User: The target is bacterial 2-C-methyl-D-erythritol 2,4-cyclodiphosphate synthase: MIRTGIGYDSHRFSGKKGLVLGGVFIPEAPGLEGHSDADVVIHALIDALLGAAGAGNIGRLFPDDDPRYKGIASSVLLEKTMEVLAPARVIQNIDVIILAEEPRIEPYSAAMQKKLAALCGIMPEQVSVKGKSNEGMGFVGRREGIASFVSVLIRGEEI

The starting design is a 68-residue minibinder: NADLIRRDPDGRIYYRGQPVTVEQLRFFAENGSEWMRRRLRRNVREARREGILSREQARELRRLAFAQ

Where does it sit?

Expert: It lies across two target helices and the loops that follow them. The binder's first helix puts Gln24, Phe27 and Phe28 around target Met123. Its second sets Trp35 against target Met82, Glu83 and Ala86, and Met36 against Gly121. From a loop, binder Arg16 hydrogen-bonds to the target backbone at Ala86 and Arg89. Every residue named here with a number above 68 is the target's, and the rest are the binder's. All structures and binding effects are predictions, as none of these binders has been made or tested.

User: What does changing binder asparagine 31 to isoleucine do?

Expert: Computed binding goes down. Asn31, in the first helix, only grazes target Lys114 and Ala118. Isoleucine rests against Lys114, and binder Ser33 gains a backbone hydrogen bond with Ala118. These added contacts don't explain the decline, and the starting design remains the current lead.

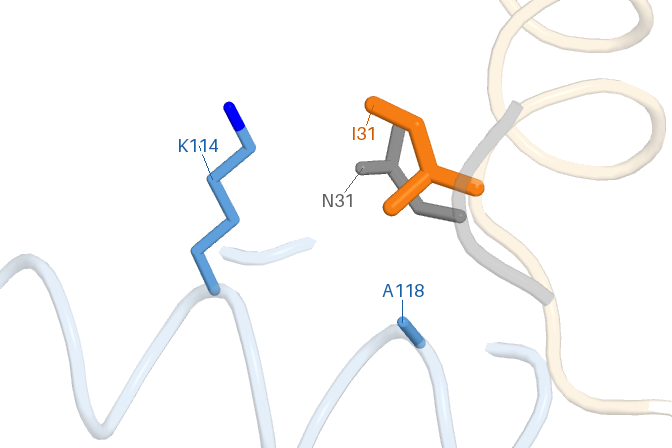
Asparagine 31 to isoleucine, with the old side chain gray, the new one orange, and target Lys114 and Ala118 blue. Here and below, any dashes link polar atoms that lie close in one sampled model; the description keeps to bonds found in a majority of the models.

User: And serine 33 to threonine?

Expert: That design is predicted to bind better and becomes the current lead. In the loop between the helices, Thr33 keeps serine's contact with target Glu79 and adds Leu119, plausibly through its extra methyl group. Meanwhile, binder Arg16 moves its hydrogen bonding to the backbone of Gly121.

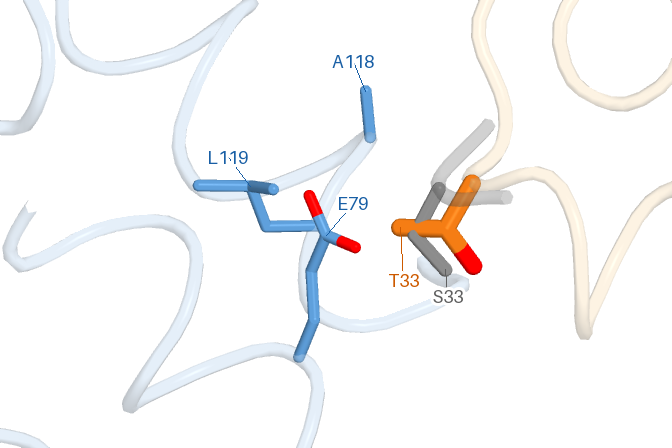
Serine 33 to threonine, beside target Glu79, Ala118 and Leu119.

User: What about glutamine 18 to leucine, phenylalanine 27 to leucine and phenylalanine 28 to tryptophan together?

Expert: Computed binding drops sharply, so the swaps are discarded. In the current lead, Gln18 hydrogen-bonds to target Gln92, Phe27 covers a patch from Lys114 to Pro124, and Phe28 lies along Gly121, Ile122 and Met123. The variant can't be placed reliably on the target, and no single swap can be blamed.

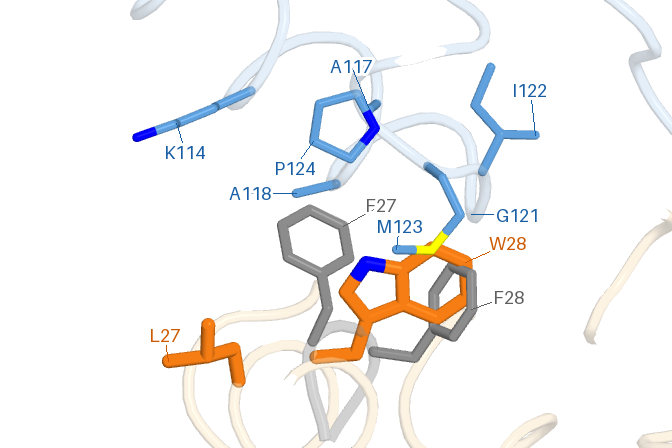
Phenylalanine 27 to leucine and phenylalanine 28 to tryptophan, near target Ala118, Gly121 and Met123.

User: How does glycine 17 to arginine fare?

Expert: It is predicted to bind worse, and glycine stays. This loop position goes from having no consistent partner to touching target Val90, making a backbone hydrogen bond to Arg155 and forming a salt bridge with Glu157. However, binder Asn1 and Gln18 lose their hydrogen bonds to Glu157 and Gln92, which may outweigh the gains.

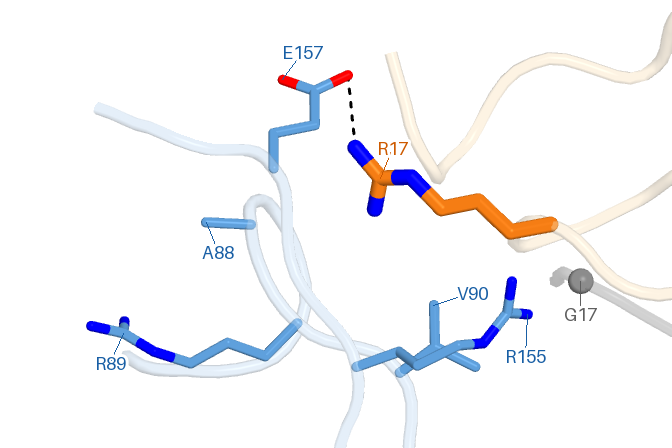
Glycine 17 to arginine, with target Val90, Arg155 and Glu157.

User: Suppose glycine 17 to arginine comes with alanine 2 to aspartate and phenylalanine 28 to methionine.

Expert: Computed binding falls far below the current lead's. Asp2 lacks alanine's backbone hydrogen bond to target Glu157, Met28 loses the contact with Gly121, and Arg17 sits near the positive charge of target Arg155. Repulsion and lost packing could both contribute, but this step doesn't separate them.

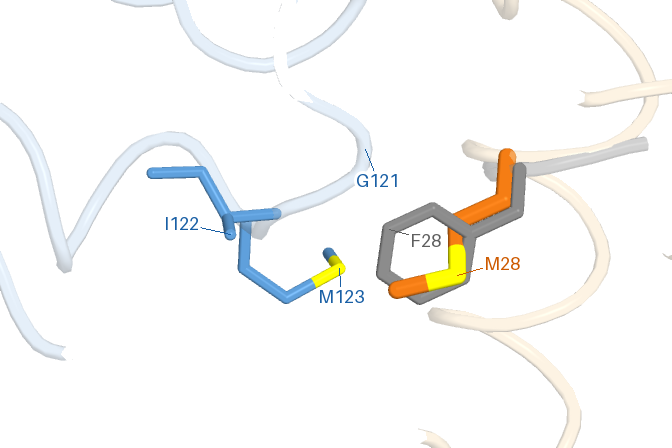
Phenylalanine 28 to methionine, beside target Gly121, Ile122 and Met123.

User: What happens with methionine 36 to lysine?

Expert: The prediction is much worse binding, so methionine stays. From the second helix, Met36 nestles against target Met82, Leu119, Cys120 and Gly121, whereas the lysine variant has no dependable binding position. That largely nonpolar patch probably offers little to compensate for pulling a charged group out of water.

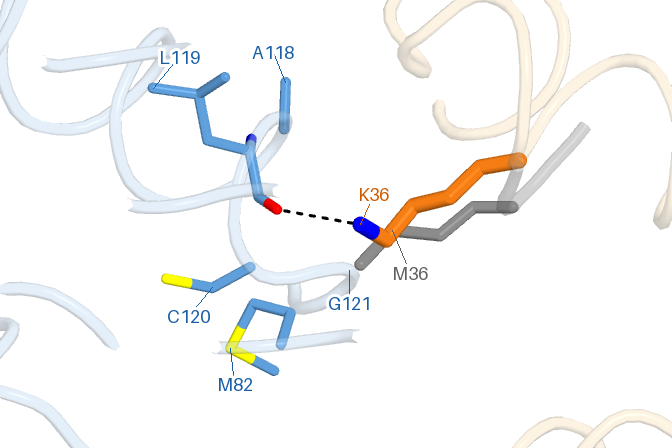
Methionine 36 to lysine, with target Met82, Leu119, Cys120 and Gly121.

User: And methionine 36 to tryptophan?

Expert: Computed binding goes up, and Trp36 joins Thr33 in the current lead. It still touches target Met82, Cys120 and Gly121, reaches Ala86, and hydrogen-bonds to the backbone of Leu119. The indole seems to suit this spot by pairing a broad nonpolar face with an NH donor. Binder Arg16 also returns to the backbone of Ala86 and Arg89.

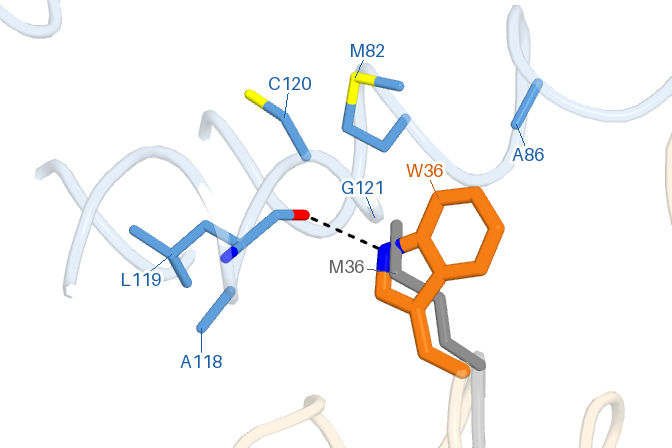
Methionine 36 to tryptophan, with target Met82, Ala86, Leu119 and Cys120.

User: What does tryptophan 36 to valine give?

Expert: A large fall in computed binding, so tryptophan is retained. Valine merely brushes target Ala118 and Gly121, and the hydrogen bond to Leu119 disappears. Binder Trp35 picks up Met82, Cys120 and Gly121, apparently without making up for so short a neighbor.

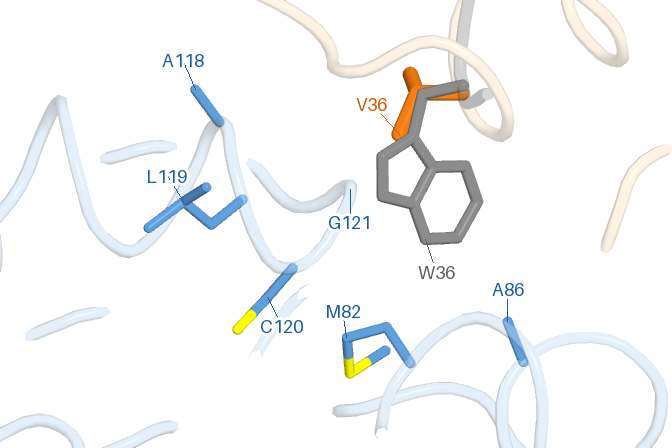
Tryptophan 36 to valine, near target Met82, Ala118, Leu119 and Gly121.

User: How about arginine 16 to methionine, phenylalanine 27 to asparagine and phenylalanine 28 to tyrosine?

Expert: The combination is predicted to bind far worse and is dropped. It yields no trustworthy pose, so its contacts are unknown. Methionine can't donate arginine's side-chain hydrogen bonds, and the other swaps add polarity where the phenylalanines meet target Met123. Any of these might matter.

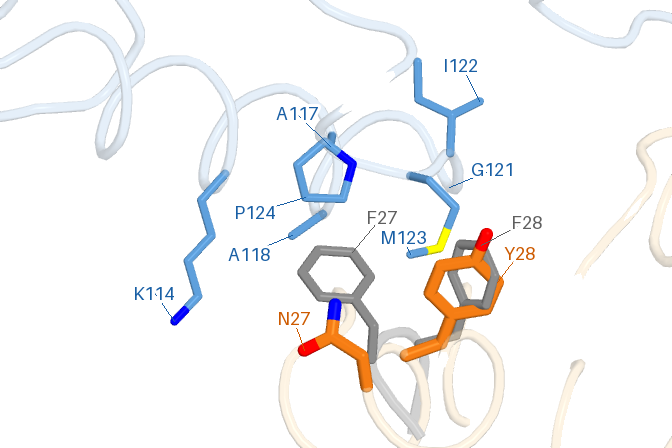
Phenylalanine 27 to asparagine and phenylalanine 28 to tyrosine, overlaid on the earlier design's pose near target Ala118 and Met123.

User: Take asparagine 1 to lysine, threonine 33 to tyrosine and tryptophan 36 to asparagine.

Expert: Computed binding goes down steeply, leaving the current lead in place. Before the swaps, Asn1 hardly reaches target Glu157, Thr33 touches Glu79 and Leu119, and Trp36 covers the Met82 patch. Afterward, the binder's placement is uncertain. Losing the indole is a plausible cause, though this step doesn't isolate it.

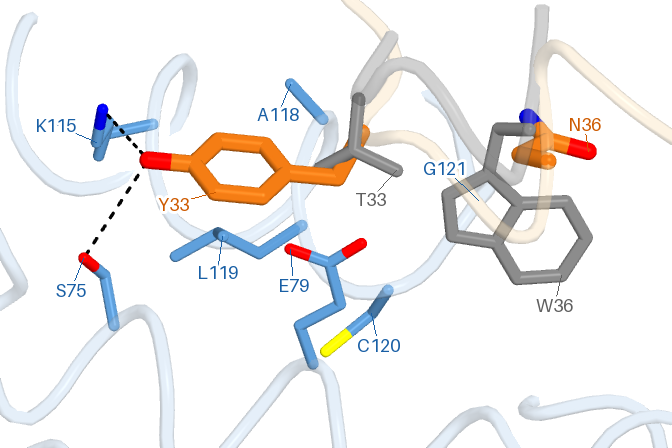
Threonine 33 to tyrosine and tryptophan 36 to asparagine, with target Glu79, Leu119 and Cys120.

User: What of arginine 16 to lysine, glutamine 24 to isoleucine and phenylalanine 28 to glutamine?

Expert: This variant is predicted to bind much worse and isn't kept. The binder shifts, and Lys16 holds none of arginine's hydrogen bonds. Ile24 adds target Ile122 to its Met123 contact, while Gln28 gives up packing against Ile122 and Met123 and hydrogen-bonds to the backbone of Ala117 and Ile122. The new bonds apparently don't repay what is lost.

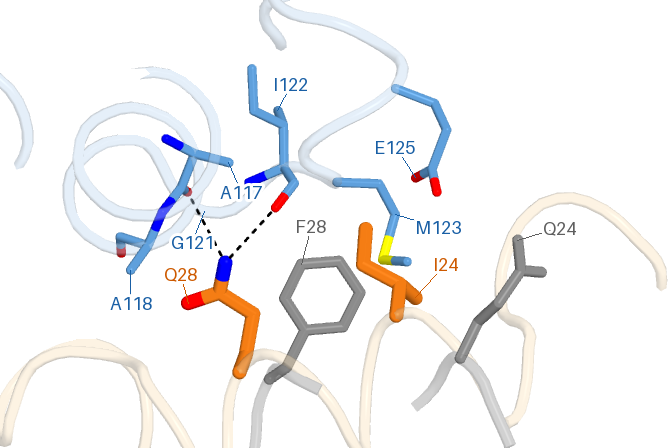
Phenylalanine 28 to glutamine and glutamine 24 to isoleucine, near target Ala117, Ile122 and Met123.

User: And phenylalanine 28 to valine, glycine 32 to tryptophan and tryptophan 35 to lysine?

Expert: Computed binding goes a long way down, and none is carried forward. Val28 only skims target Met123, while Trp32, in the loop, takes over Gly121 and Ile122. Lys35 forms a salt bridge with Glu83 but loses tryptophan's cover of Ala86 and Pro87. Reduced packing at either 28 or 35 could be responsible.

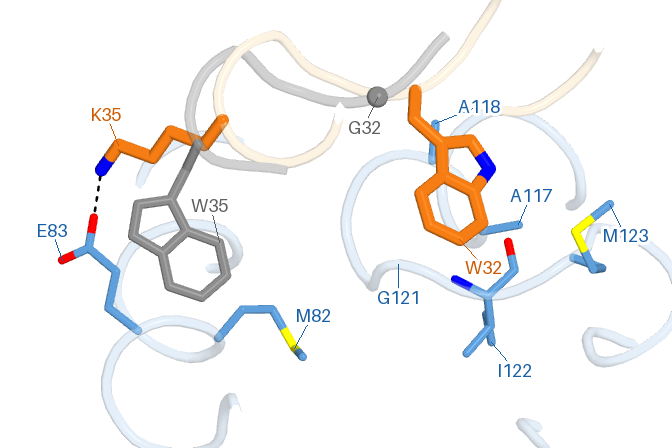
Glycine 32 to tryptophan and tryptophan 35 to lysine, with target Glu83, Gly121 and Ile122.

User: What does phenylalanine 27 to methionine do alone?

Expert: It lowers computed binding, so Phe27 stays. The ring spans target Lys114, Ala117, Ala118, Met123 and Pro124, whereas methionine makes no lasting contact. Being hydrophobic seems insufficient here, and a rigid, flat group probably covers this surface better than a flexible chain.

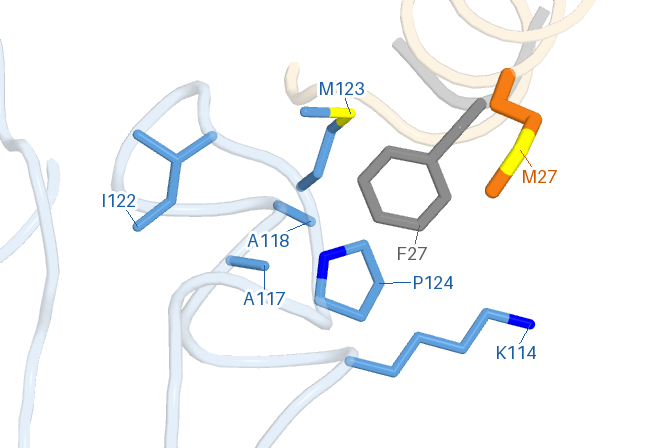
Phenylalanine 27 to methionine, beside target Lys114, Ala117, Ala118 and Pro124.

User: How does glutamine 24 to tyrosine turn out?

Expert: It is predicted to bind far worse and is set aside. Both side chains lean on target Met123 from the first helix, so the local contact doesn't explain the drop. Elsewhere, binder Ala2 loses its backbone hydrogen bond to Glu157, Gln18 parts from Gln126 and Thr33 from Glu79, hinting that the ring disturbs the wider fit.

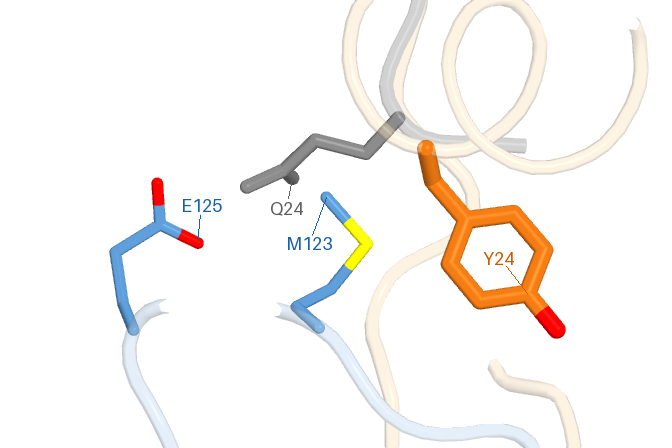
Glutamine 24 to tyrosine, with target Met123 and Glu125.

User: What about glycine 17 to glutamate?

Expert: Computed binding is about the same, and the current lead keeps glycine. Gly17 only grazes target Arg155, while Glu17 rests against Val90. Like arginine, glutamate adds contact here without a predicted benefit.

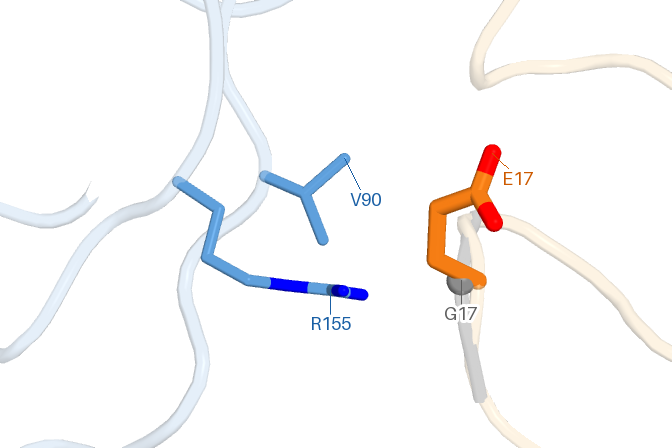
Glycine 17 to glutamate, near target Val90 and Arg155.

User: And arginine 16 to tryptophan?

Expert: Much worse binding is predicted, so arginine remains. Tryptophan lies against target Pro87 and Val90 but makes neither backbone hydrogen bond to Ala86 or Arg89. Nonpolar packing appears a poor substitute for a guanidinium group, which can donate to several carbonyls at once.

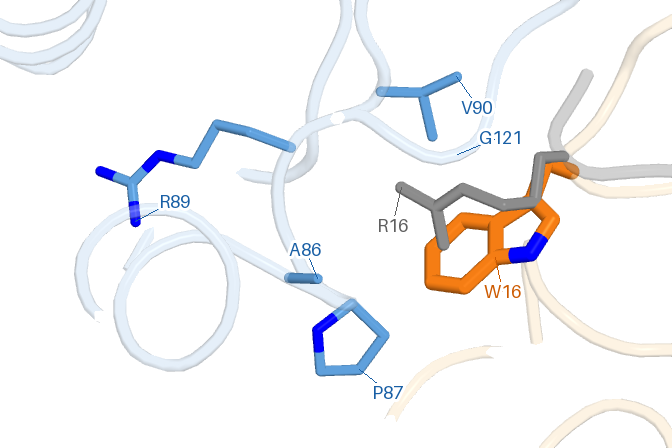
Arginine 16 to tryptophan, with target Ala86, Pro87, Arg89 and Val90.

User: What if the swap is arginine 16 to glutamate?

Expert: Computed binding again drops heavily, and the current lead stands. Glutamate scarcely reaches target Val90 and Arg155, and its carboxylate can't donate hydrogen bonds to backbone carbonyls. Binder Ala2 also loses its hydrogen bond to Glu157, and Phe27 its contact with Ala117, consistent with Arg16 acting as an anchor.

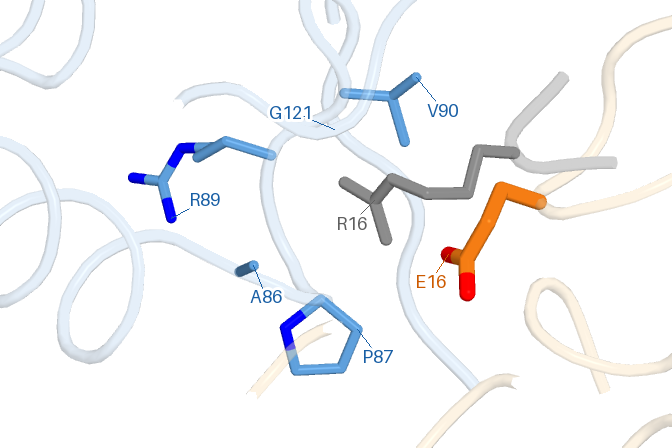
Arginine 16 to glutamate, beside target Ala86, Arg89 and Val90.

User: How about alanine 2 to isoleucine, phenylalanine 28 to leucine and glycine 32 to alanine?

Expert: Together they are predicted to bind better, and all three enter the current lead. Where Ala2 touches only target Glu157, Ile2 also reaches Pro87, Ala88 and Val90, though without the backbone hydrogen bond. Leu28 preserves the contacts with Gly121, Ile122 and Met123, and Ala32, like glycine, just brushes Ala118. Binder Phe27 loses Met123. The added nonpolar packing may help, but no swap can be credited alone.

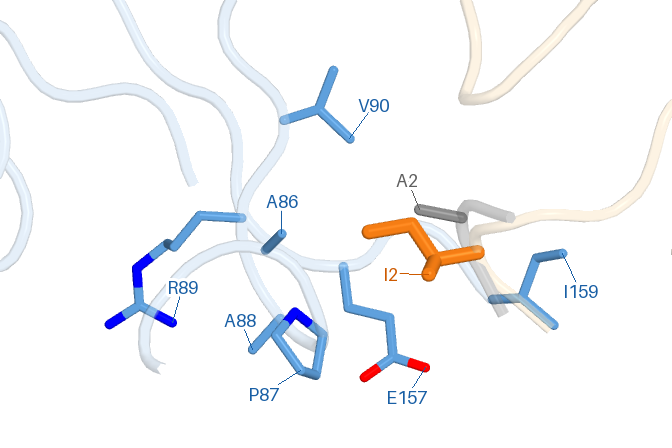
Alanine 2 to isoleucine, with target Pro87, Ala88, Val90 and Glu157.

User: What does phenylalanine 27 to tryptophan do?

Expert: Computed binding is essentially unchanged, so phenylalanine stays. Tryptophan keeps target Lys114, Ala117, Ala118 and Pro124 and adds Met123, while binder Thr33 gains a backbone hydrogen bond with Ala118. Set beside methionine, this suggests that an aromatic face matters here and extra size adds little.

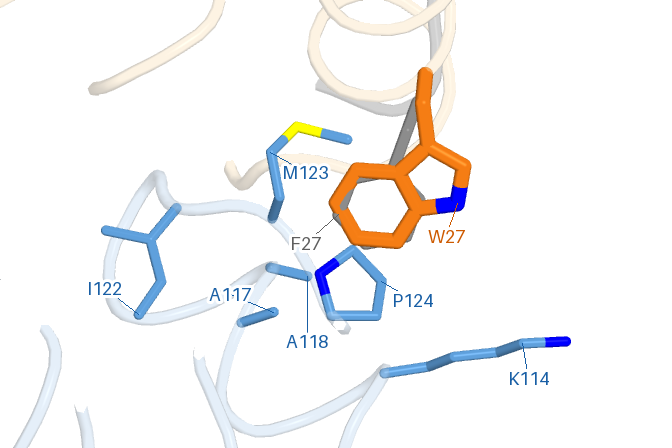
Phenylalanine 27 to tryptophan, near target Lys114, Ala118, Met123 and Pro124.

User: Which design comes out best overall?

Expert: The one combining serine 33 to threonine, methionine 36 to tryptophan, alanine 2 to isoleucine, phenylalanine 28 to leucine and glycine 32 to alanine. It is predicted to bind far better than the start, with a confidently modelled interface.

Its sequence is: NIDLIRRDPDGRIYYRGQPVTVEQLRFLAENATEWWRRRLRRNVREARREGILSREQARELRRLAFAQ

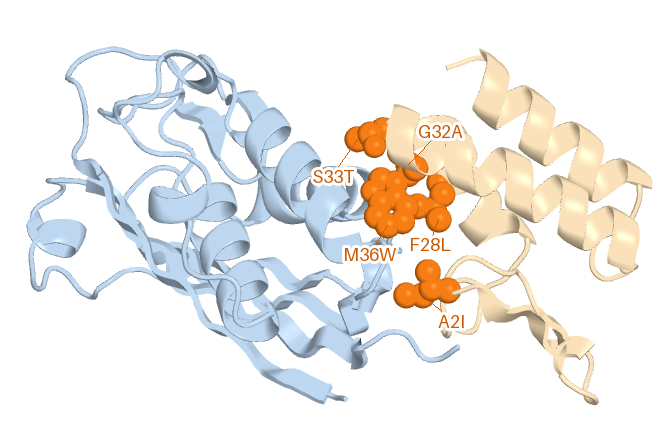
The whole final complex, with the target pale blue, the binder pale orange and the side chains that differ from the start as orange spheres.

User: So what does this target want from a binder?

Expert: The predictions favor nonpolar packing combined with hydrogen bonds to the target's backbone. At binder position 36 they favor tryptophan, which covers target Met82 and Ala86 and bonds to Leu119. At 16 they favor arginine, donating to the backbone of Ala86 and Arg89. Position 27 does best with an aromatic ring over Ala117 and Ala118, and 33 with threonine beside Leu119.

The best design also has Ile2 against target Pro87 and Val90, Leu28 along Gly121 to Met123, and Trp35 over Glu83, Ala86 and Pro87. These hydrophobic choices are less certain, because the positions change only in combined swaps.

The predictions argue against lysine or valine at 36, tryptophan or glutamate at 16, methionine at 27, tyrosine at 24, isoleucine at 31 and arginine at 17. An added contact, even a salt bridge, need not raise computed binding, so each is best weighed against what the rest of the interface loses.